Single and paired replacements in a minibinder for secondary thiamine-phosphate synthase enzyme

The starting design is a 93-residue helical minibinder aimed at secondary thiamine-phosphate synthase enzyme; the target sequence used may be one domain of the full protein. Structures and outcomes here are all computed: the verdicts rest on predicted interface scores, and no affinity has been measured.

Target sequence: MIELKVPSTGLNSHYDITDDVVRLLAEHHAGDGLAGVFAHGSTVGLTVMRYEPGAVQDLLAALDRMAPATPAEGARYLHELTTGDPNGFSHLKSSLLGTSLLVPYADGALGMSATHRVVLFDFDLKPATRRVLIDPPRPASSGNGLPTGKESNE
Starting design: GDEELEEMMEELRDMIFDITLAVERARYSPDPDEKERRIDRAEDMLEDAARLLRRIIREGDEDDEEFTAERRAQIKHLVNQVEMLEAVLAALR

The predicted pose of the binder on its target:
């Protein structure tokens, strides 16, 4: 697993990590295939989206409608009652957006459309350094691929 | 050197945190006069952040290749955050 660290301000901040993913895959000599990308944390999320101010704000507004900081009728999120943490909406946004992606990687590039970027969101209330784990495709093999007992019979 | 640059980057992150709160307060202000004052304040804070960011870019330096690549990525994220806040504030006007 490759680790990317992203110093984050929280507060619905967002980070285009596309170039970081490509750089780290290249530095680790990744082969072609699907790369796994996982945001390590219960208040962060990952998506592939068009990374521009309007689309980001529209996504954040949609998440705010589904997981407002103050639930309707003065109720509180049950997570806040069971743990004492005032960030119930942050956890819900993380679950709604999702925390993992599979992205194609070939020829030193992610195989996404020209307008797609890999974006990390931080929904928590406080700054933190966020970890993103990257599982590279296996390096190109000089042999017959995965070893088997029968590969020796070439 | 590197310690001074890291301190400036941490200061900028603190400013971005405060600006993000200020932008949110402005966005959801029910009174138009209060909303405009909050936008003006957030813009002033953002001008200060943009000045610090320009210093960070000018004073960015290479200590070694691995550290430099990580530092370049962090500076790029700071650039994106400032530009996104600028665009949001412009849209709120």
């Amino acid at each position: 697993m490759i680790e990317l660290k992203v110093p984050s301000t929280g507060l619905n901040s967002h980070y285009d990590i596309t170039d970081d993913v490509v750089r780290l895959l290249a530095e680790h000599h990744a082969g072609d295939g699907l790369a796994g990308v996982f945001a390590h944390g219960s208040t962060v999320g990952l998506t592939v989206m068009r990374y521009e101010p309007g689309a980001v704000q529209d996504l954040l507004a949609a998440l705010d409608r589904m997981a407002p900081a103050t639930p309707a009728e003065g109720a509180r999120y049950l997570h806040e009652l069971t743990t004492g943490d005032p960030n119930g909406f942050s956890h819900l946004k993380s679950s709604l957006l999702g925390t993992s992606l599979l992205v194609p990687y070939a020829d030193g590039a992610l195989g996404m459309s020209a307008t797609h970027r890999v974006v990390l969101f931080d929904f928590d209330l406080k700054p933190a350094t966020r970890r993103v784990l990257i599982d590279p495709p296996r390096p190109a093999s000089s042999g017959n691929g995965l070893p088997t007992g029968k590969e020796s019979n070439e | 050197g590197d310690e001074e640059l890291e301190e400036m980057m941490e200061e900028l992150r603190d400013m971005i945190f405060d600006i993000t709160l200020a932008v949110e307060r402005a966005r959801y202000s029910p009174d138009p006069d209060e909303k405009e004052r909050r936008i003006d304040r957030a813009e002033d804070m953002l001008e200060d952040a943009a000045r610090l960011l320009r210093r960070i870019i000018r004073e960015g330096d290479e200590d070694d290749e691995e550290f430099t690549a990580e530092r370049r990525a962090q500076i790029k994220h700071l650039v994106n955050q400032v530009e996104m806040l600028e665009a949001v504030l412009a849209a709120l006007r």

The binder sits on the target through its first and third helices. From helix 1, Arg13, Ile16, Phe17, Thr20 and Leu21 lie against the target's Pro7, Thr9, Leu11 and Pro127, while Arg27 hydrogen-bonds to the target's Gln57. From helix 3, Lys76 forms a salt bridge with the target's Asp19, His77 and Gln81 meet the target's Tyr15, and Met84 rests among the target's His14, Tyr51, Glu52, Pro53 and Val56. Each candidate below is built on the best design so far, called the template, and compared with it.

1. The first candidate carries alanine 87 to valine, on helix 3. The alanine packs against the target's Pro53. What this replacement does, basically, is leave predicted binding as it was, and the template stays. Valine keeps the Pro53 contact, while His77 of the binder loses its hydrogen bond to the target's Asp20. The extra bulk probably adds little at a contact already made.

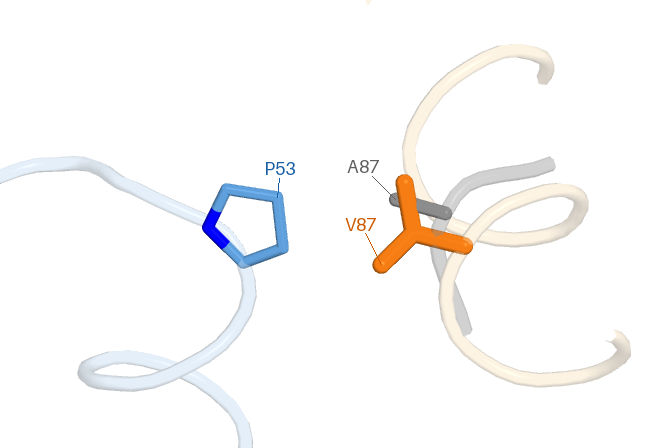
Close-up of alanine 87 to valine, old side chain gray and new one orange, with the target's Pro53 in blue. Here and below, any dashes link polar atoms that lie close in one sampled model; a bond that most other predictions lack is treated as absent in the text.

2. The next candidate carries phenylalanine 17 to histidine, on helix 1. The phenylalanine packs against the target's Leu11 and Pro127. Phenylalanine 17 to histidine and its consequence for complex formation with the target: a predicted gain, so histidine enters the template. The ring still covers Leu11 and Pro127, and it now hydrogen-bonds to the backbone of the target's Thr9. That added polar contact may contribute.

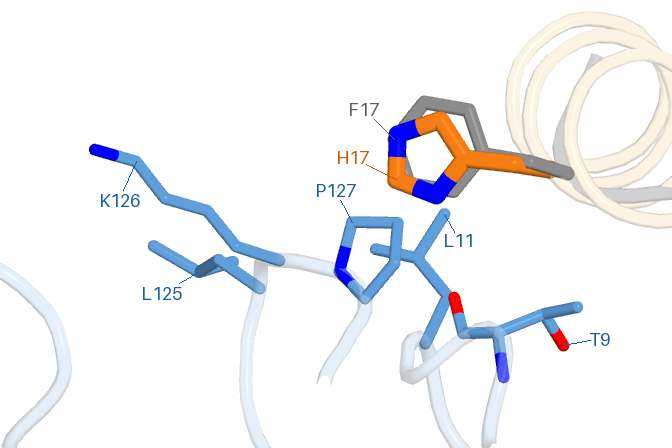
Close-up of phenylalanine 17 to histidine, with the target's Thr9, Leu11, Leu125, Lys126 and Pro127.

3. This candidate carries alanine 73 to serine, on helix 3. The alanine makes only slight contact with the target's Asp20. Alanine 73 to serine in the binder: likely a better binder than the template, which now takes on the serine. The new side chain hydrogen-bonds to Asp20, and His77 gains a hydrogen bond to the backbone of the target's Asp16. A small polar group plausibly suits an acidic neighbor better than a methyl group does.

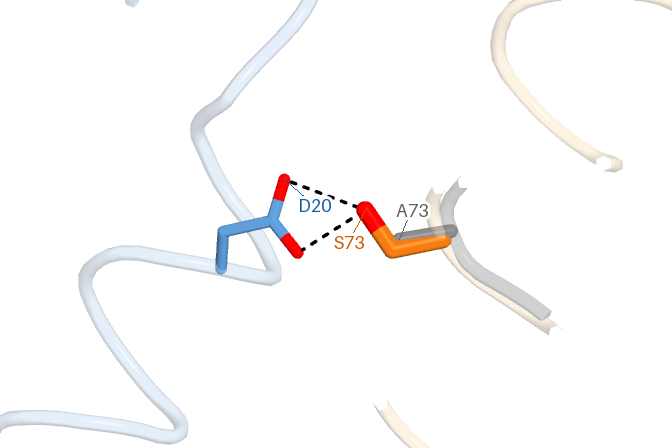
Close-up of alanine 73 to serine, with the target's Asp20.

4. Here arginine 27 becomes glutamine, on helix 1. The arginine hydrogen-bonds to the target's Gln57. Now, when it comes to arginine 27 to glutamine, predicted binding to the target stays where it was, and arginine is kept. Glutamine holds no steady contact with the target, which suggests that the lost hydrogen bond carries little weight in the prediction.

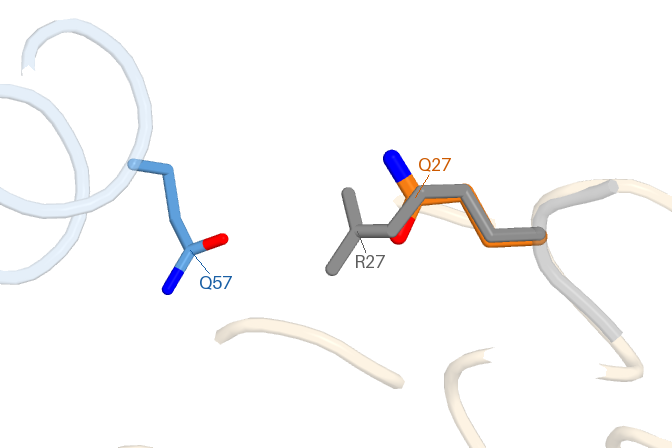
Close-up of arginine 27 to glutamine, with the target's Gln57.

5. This candidate carries isoleucine 16 to histidine, on helix 1. The isoleucine packs against the target's Thr9. What the replacement produces, where the target is concerned, is much weaker predicted binding, and the template is unchanged. Histidine has only marginal contact with Thr9, and Gln81 of the binder loses its hydrogen bond to the same target residue. A polar ring is probably a poor substitute for a greasy side chain here.

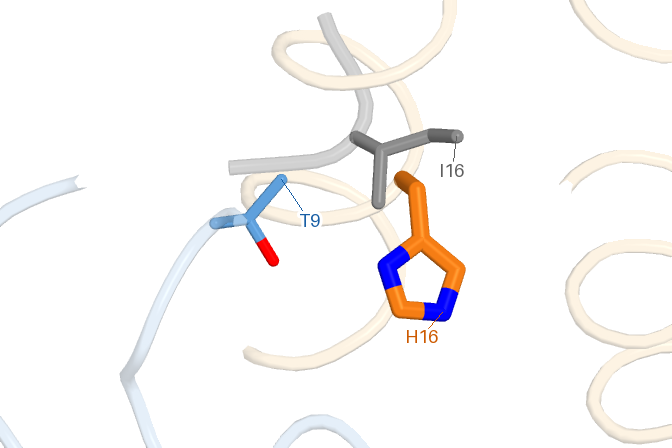
Close-up of isoleucine 16 to histidine, with the target's Thr9.

6. Arginine 13 to glutamine comes next, on helix 1. The arginine packs against the target's Pro7 and Thr9. Were the binder to take on this replacement, the expected result would be a large loss of binding; arginine stays. Glutamine reaches Thr9 but not Pro7. Elsewhere, His77 loses its bond to the backbone of the target's Asp16, and Gln81 loses its hydrogen bonds to the target's Thr9 and Tyr15. The shorter side chain likely gives up useful coverage.

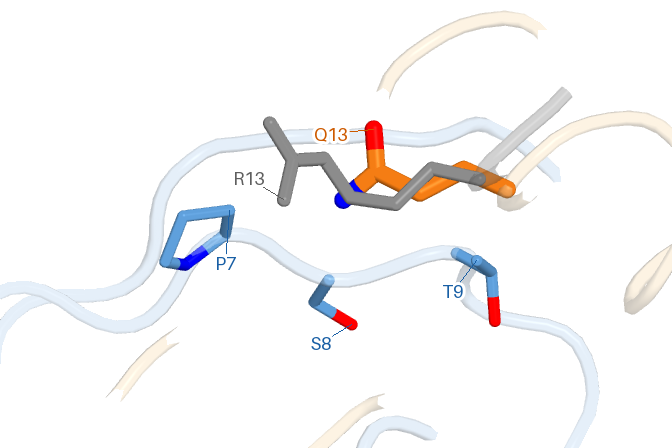
Close-up of arginine 13 to glutamine, with the target's Pro7, Ser8 and Thr9.

7. Two replacements arrive together: arginine 27 to glutamine and serine 73 to alanine. In the template, the arginine hydrogen-bonds to the target's Gln57 and the serine to the target's Asp20. What the pair does, basically, is sharply reduce predicted binding, so neither is carried forward. Both hydrogen bonds go, and His77 exchanges its bond to the Asp16 backbone for packing against that target residue. Since the glutamine alone is neutral in candidate 4, the loss of serine is the likelier source, though a combined effect remains possible.

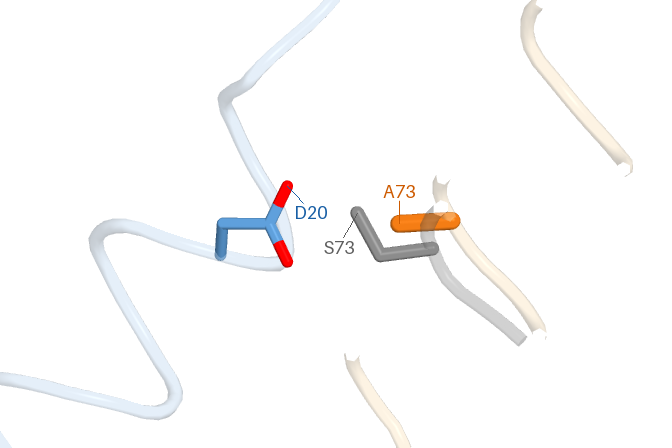
Close-up of serine 73 to alanine, with the target's Asp20.

8. Another pair follows on helix 1: arginine 13 to isoleucine and arginine 27 to histidine. Arg13 packs against the target's Pro7 and Thr9, and Arg27 hydrogen-bonds to the target's Gln57. The pair and its consequence for complex formation with the target: a large predicted loss, and the template stands. Isoleucine keeps Thr9 but not Pro7, histidine has no steady target contact, and His77 loses its bond to the Asp16 backbone. Candidate 6 also loses Pro7 and falls far behind, so position 13 is a likely contributor; the share of histidine 27 is unresolved.

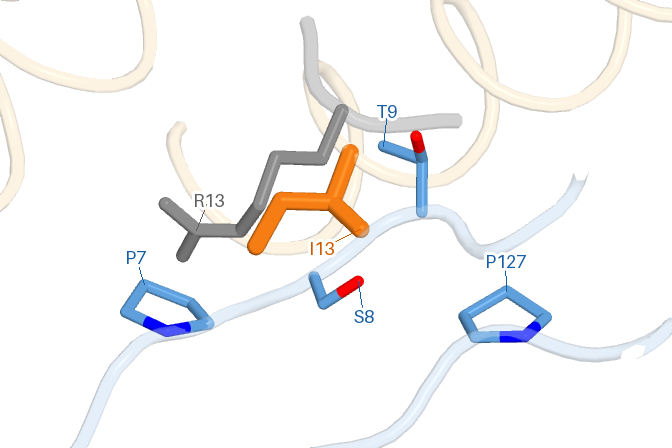
Close-up of arginine 13 to isoleucine, with the target's Pro7, Ser8, Thr9 and Pro127.

9. This candidate carries methionine 84 to phenylalanine, on helix 3. The methionine packs against the target's His14, Tyr51, Glu52 and Pro53. Methionine 84 to phenylalanine in the binder: likely a better binder than the template, and phenylalanine is carried forward. It keeps all four contacts and adds the target's Val56. A broad aromatic ring probably suits this largely nonpolar, partly aromatic patch.

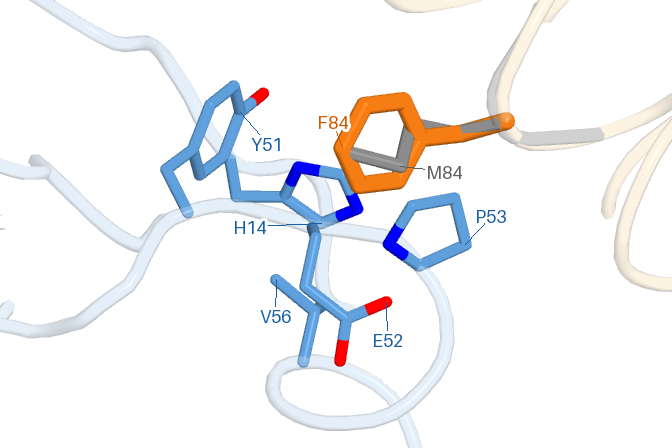
Close-up of methionine 84 to phenylalanine, with the target's His14, Tyr51, Glu52, Pro53 and Val56.

10. Threonine 20 to glutamine, on helix 1, is paired with glutamine 74 to histidine, on helix 3. The threonine packs against the target's Leu11, and the glutamine against the target's Pro7. Now, when it comes to this pair, predicted binding to the target gets better, and both enter the template. Gln20 keeps Leu11 and hydrogen-bonds to Thr9 and to the backbone of Gly10 and Leu11, all in the target. His74 keeps Pro7 and hydrogen-bonds to the backbone of the target's Lys5. The added polar contacts may explain the gain, but its split between the two is unknown.

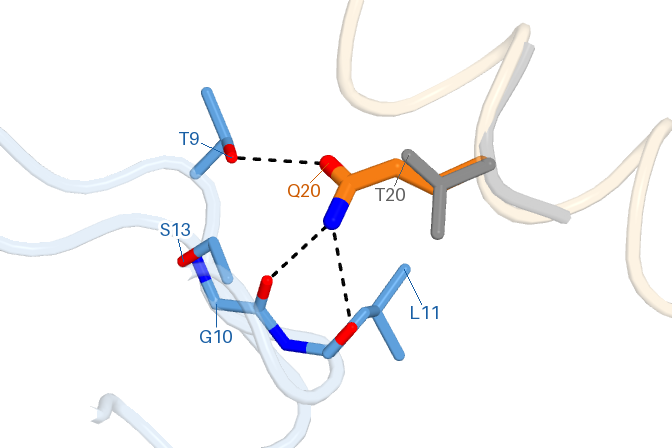
Close-up of threonine 20 to glutamine, with the target's Thr9, Gly10, Leu11 and Ser13.

11. Glutamate 70 to valine is tried on helix 3. The glutamate makes only fleeting contact with the target's Lys5. What the replacement produces, where the target is concerned, is unaltered predicted binding; glutamate is retained. Valine has no steady target contact, so there is little at this position to gain or lose.

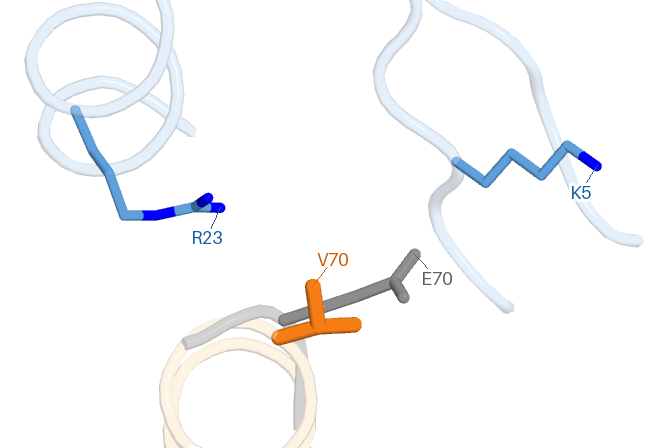
Close-up of glutamate 70 to valine, with the target's Lys5 and Arg23.

12. Glutamine 81 to methionine and phenylalanine 84 to leucine are combined on helix 3. Gln81 hydrogen-bonds to the target's Thr9 and Tyr15 and packs against Tyr15; Phe84 packs against the target's His14, Tyr51, Glu52, Pro53 and Val56. Were the binder to take on both, the expected result would be a large loss of binding, and the template is kept. Met81 packs on the target's Ser13 and His14 instead, Leu84 no longer reaches Tyr51 or Glu52, and Arg27 loses its bond to Gln57. Lost polar contacts and a smaller side chain may both matter; the pair does not separate them.

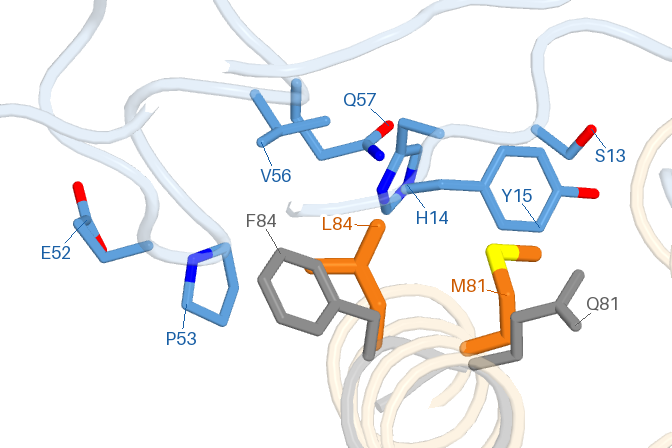
Close-up of phenylalanine 84 to leucine and glutamine 81 to methionine, with the target's Ser13, His14, Tyr15, Glu52, Pro53, Val56 and Gln57.

13. Serine 73 to aspartate returns to helix 3, where the serine hydrogen-bonds to the target's Asp20. What it does, basically, is leave predicted binding as it was, and serine stays. Aspartate packs beside Asp20, a like charge, but forms a salt bridge with the target's Arg23; Asn80 of the binder also comes to pack on the target's Tyr51. Repulsion and attraction may roughly cancel.

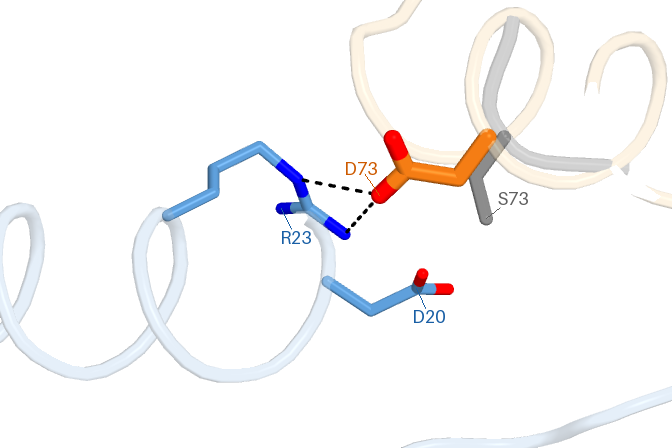
Close-up of serine 73 to aspartate, with the target's Asp20 and Arg23.

14. The same serine, with its hydrogen bond to the target's Asp20, now becomes lysine. Serine 73 to lysine and its consequence for complex formation with the target: a predicted loss, and the template is unchanged. Lysine packs against the target's Leu4 and Asp20 and hydrogen-bonds to the backbone of Lys5, but His74 loses its own bond to that backbone. The long side chain may simply displace a contact already in place.

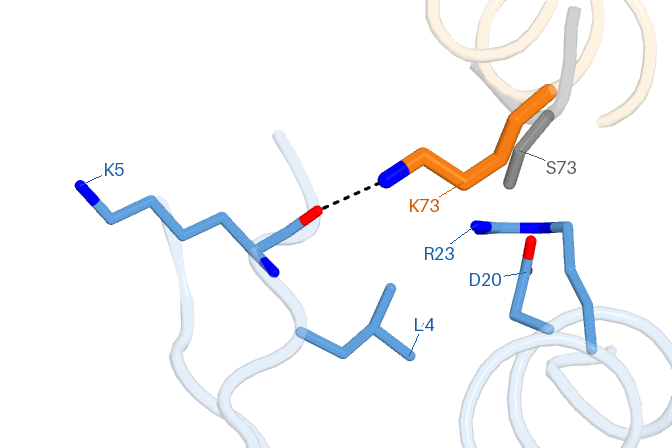
Close-up of serine 73 to lysine, with the target's Leu4, Lys5, Asp20 and Arg23.

15. Glutamate 70 to aspartate keeps the charge on a shorter side chain. The glutamate only grazes the target's Lys5. Glutamate 70 to aspartate in the binder: likely on par with the template, which stays. Aspartate forms a salt bridge with the target's Arg23, yet the prediction does not reward it, and the contacts do not show why.

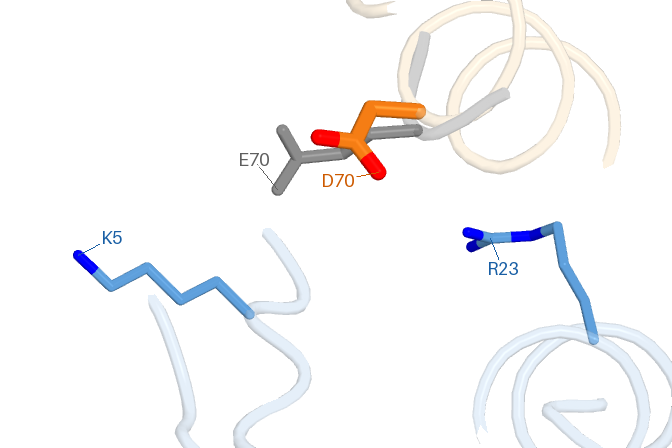
Close-up of glutamate 70 to aspartate, with the target's Lys5 and Arg23.

16. Asparagine 80 to glutamate is next, on helix 3. The asparagine lies at the margin of the target's Asp16 and Tyr51. Now, when it comes to this replacement, predicted binding to the target stays where it was, and asparagine is kept. Glutamate sits near Asp16, a like charge, but any repulsion is apparently too weak to register.

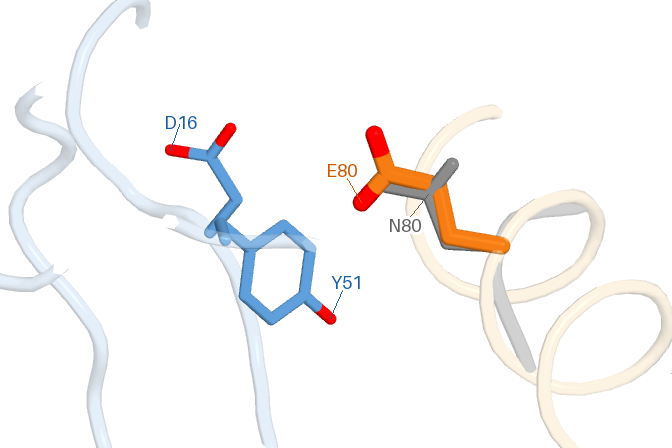
Close-up of asparagine 80 to glutamate, with the target's Asp16 and Tyr51.

17. Histidine 17 to phenylalanine restores the starting residue on helix 1. The histidine hydrogen-bonds to the backbone of the target's Thr9 and packs against the target's Leu11 and Pro127. What the replacement produces, where the target is concerned, is unaltered predicted binding, and histidine remains. Phenylalanine keeps the packing without the hydrogen bond. The advantage of histidine in candidate 2 therefore seems to depend on the rest of the design.

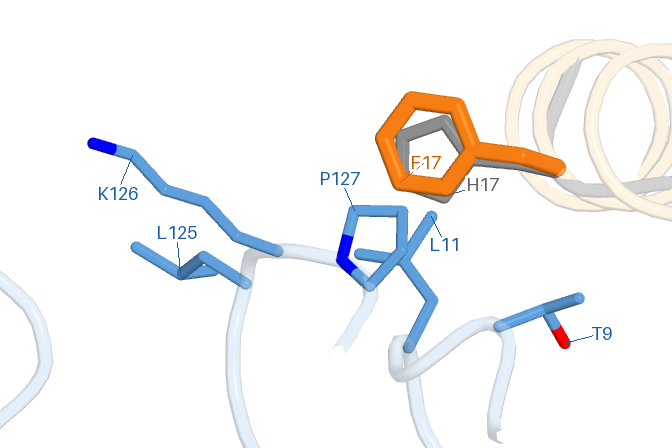
Close-up of histidine 17 to phenylalanine, with the target's Thr9, Leu11, Leu125, Lys126 and Pro127.

18. Glutamate 70 to glutamine removes the charge from a side chain that hardly meets the target's Lys5. Were the binder to take on this replacement, the expected result would be no change in binding, and the template stands. Glutamine has no steady target contact, in keeping with a position of little influence.

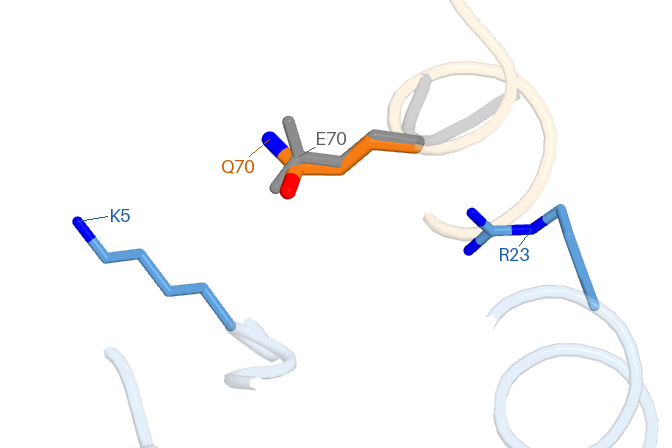
Close-up of glutamate 70 to glutamine, with the target's Lys5 and Arg23.

The best design overall is the template set by candidate 10. It differs from the start by histidine 17, glutamine 20, serine 73, histidine 74 and phenylalanine 84, and is predicted to be a far better binder than the starting design.

Final design: GDEELEEMMEELRDMIHDIQLAVERARYSPDPDEKERRIDRAEDMLEDAARLLRRIIREGDEDDEEFTAERRSHIKHLVNQVEFLEAVLAALR

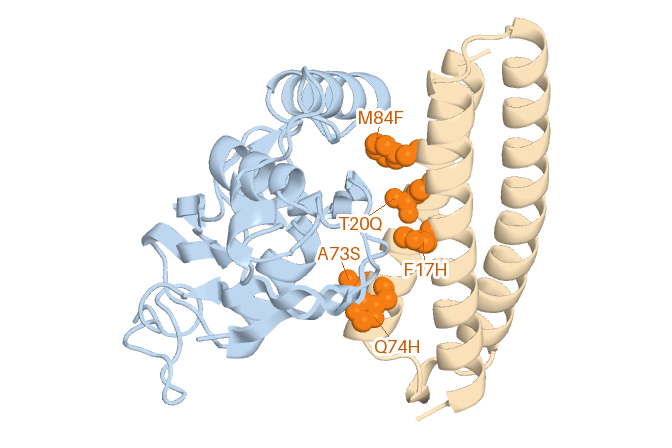
The whole final complex, target pale blue and binder pale orange, with the side chains that differ from the start as orange spheres.

What the predictions favor for this target is a helix pair that covers both its nonpolar patches and its exposed polar groups. On helix 1, position 13 favors arginine, which spans the target's Pro7 and Thr9; glutamine does badly, as does isoleucine in a pair. Position 16 favors isoleucine over histidine against Thr9. Position 17 accepts either aromatic ring over Leu11 and Pro127, with histidine ahead in one setting and level in another. Position 27 tolerates glutamine.

On helix 3, position 73 favors a small polar side chain beside the target's Asp20: serine improves on alanine, aspartate matches serine, and lysine is worse. Position 84 favors a large aromatic side chain among His14, Tyr51, Glu52, Pro53 and Val56. Glutamine 20 and histidine 74 are favored together, without proof that each helps. Glutamine 81 looks worth keeping for its bonds to Thr9 and Tyr15, though it is tested only alongside a change at 84. Positions 70, 80 and 87 respond little to the replacements tried. The main things to avoid are giving up the Pro7 contact at position 13, placing a polar ring at 16, and putting a long, positively charged side chain at 73.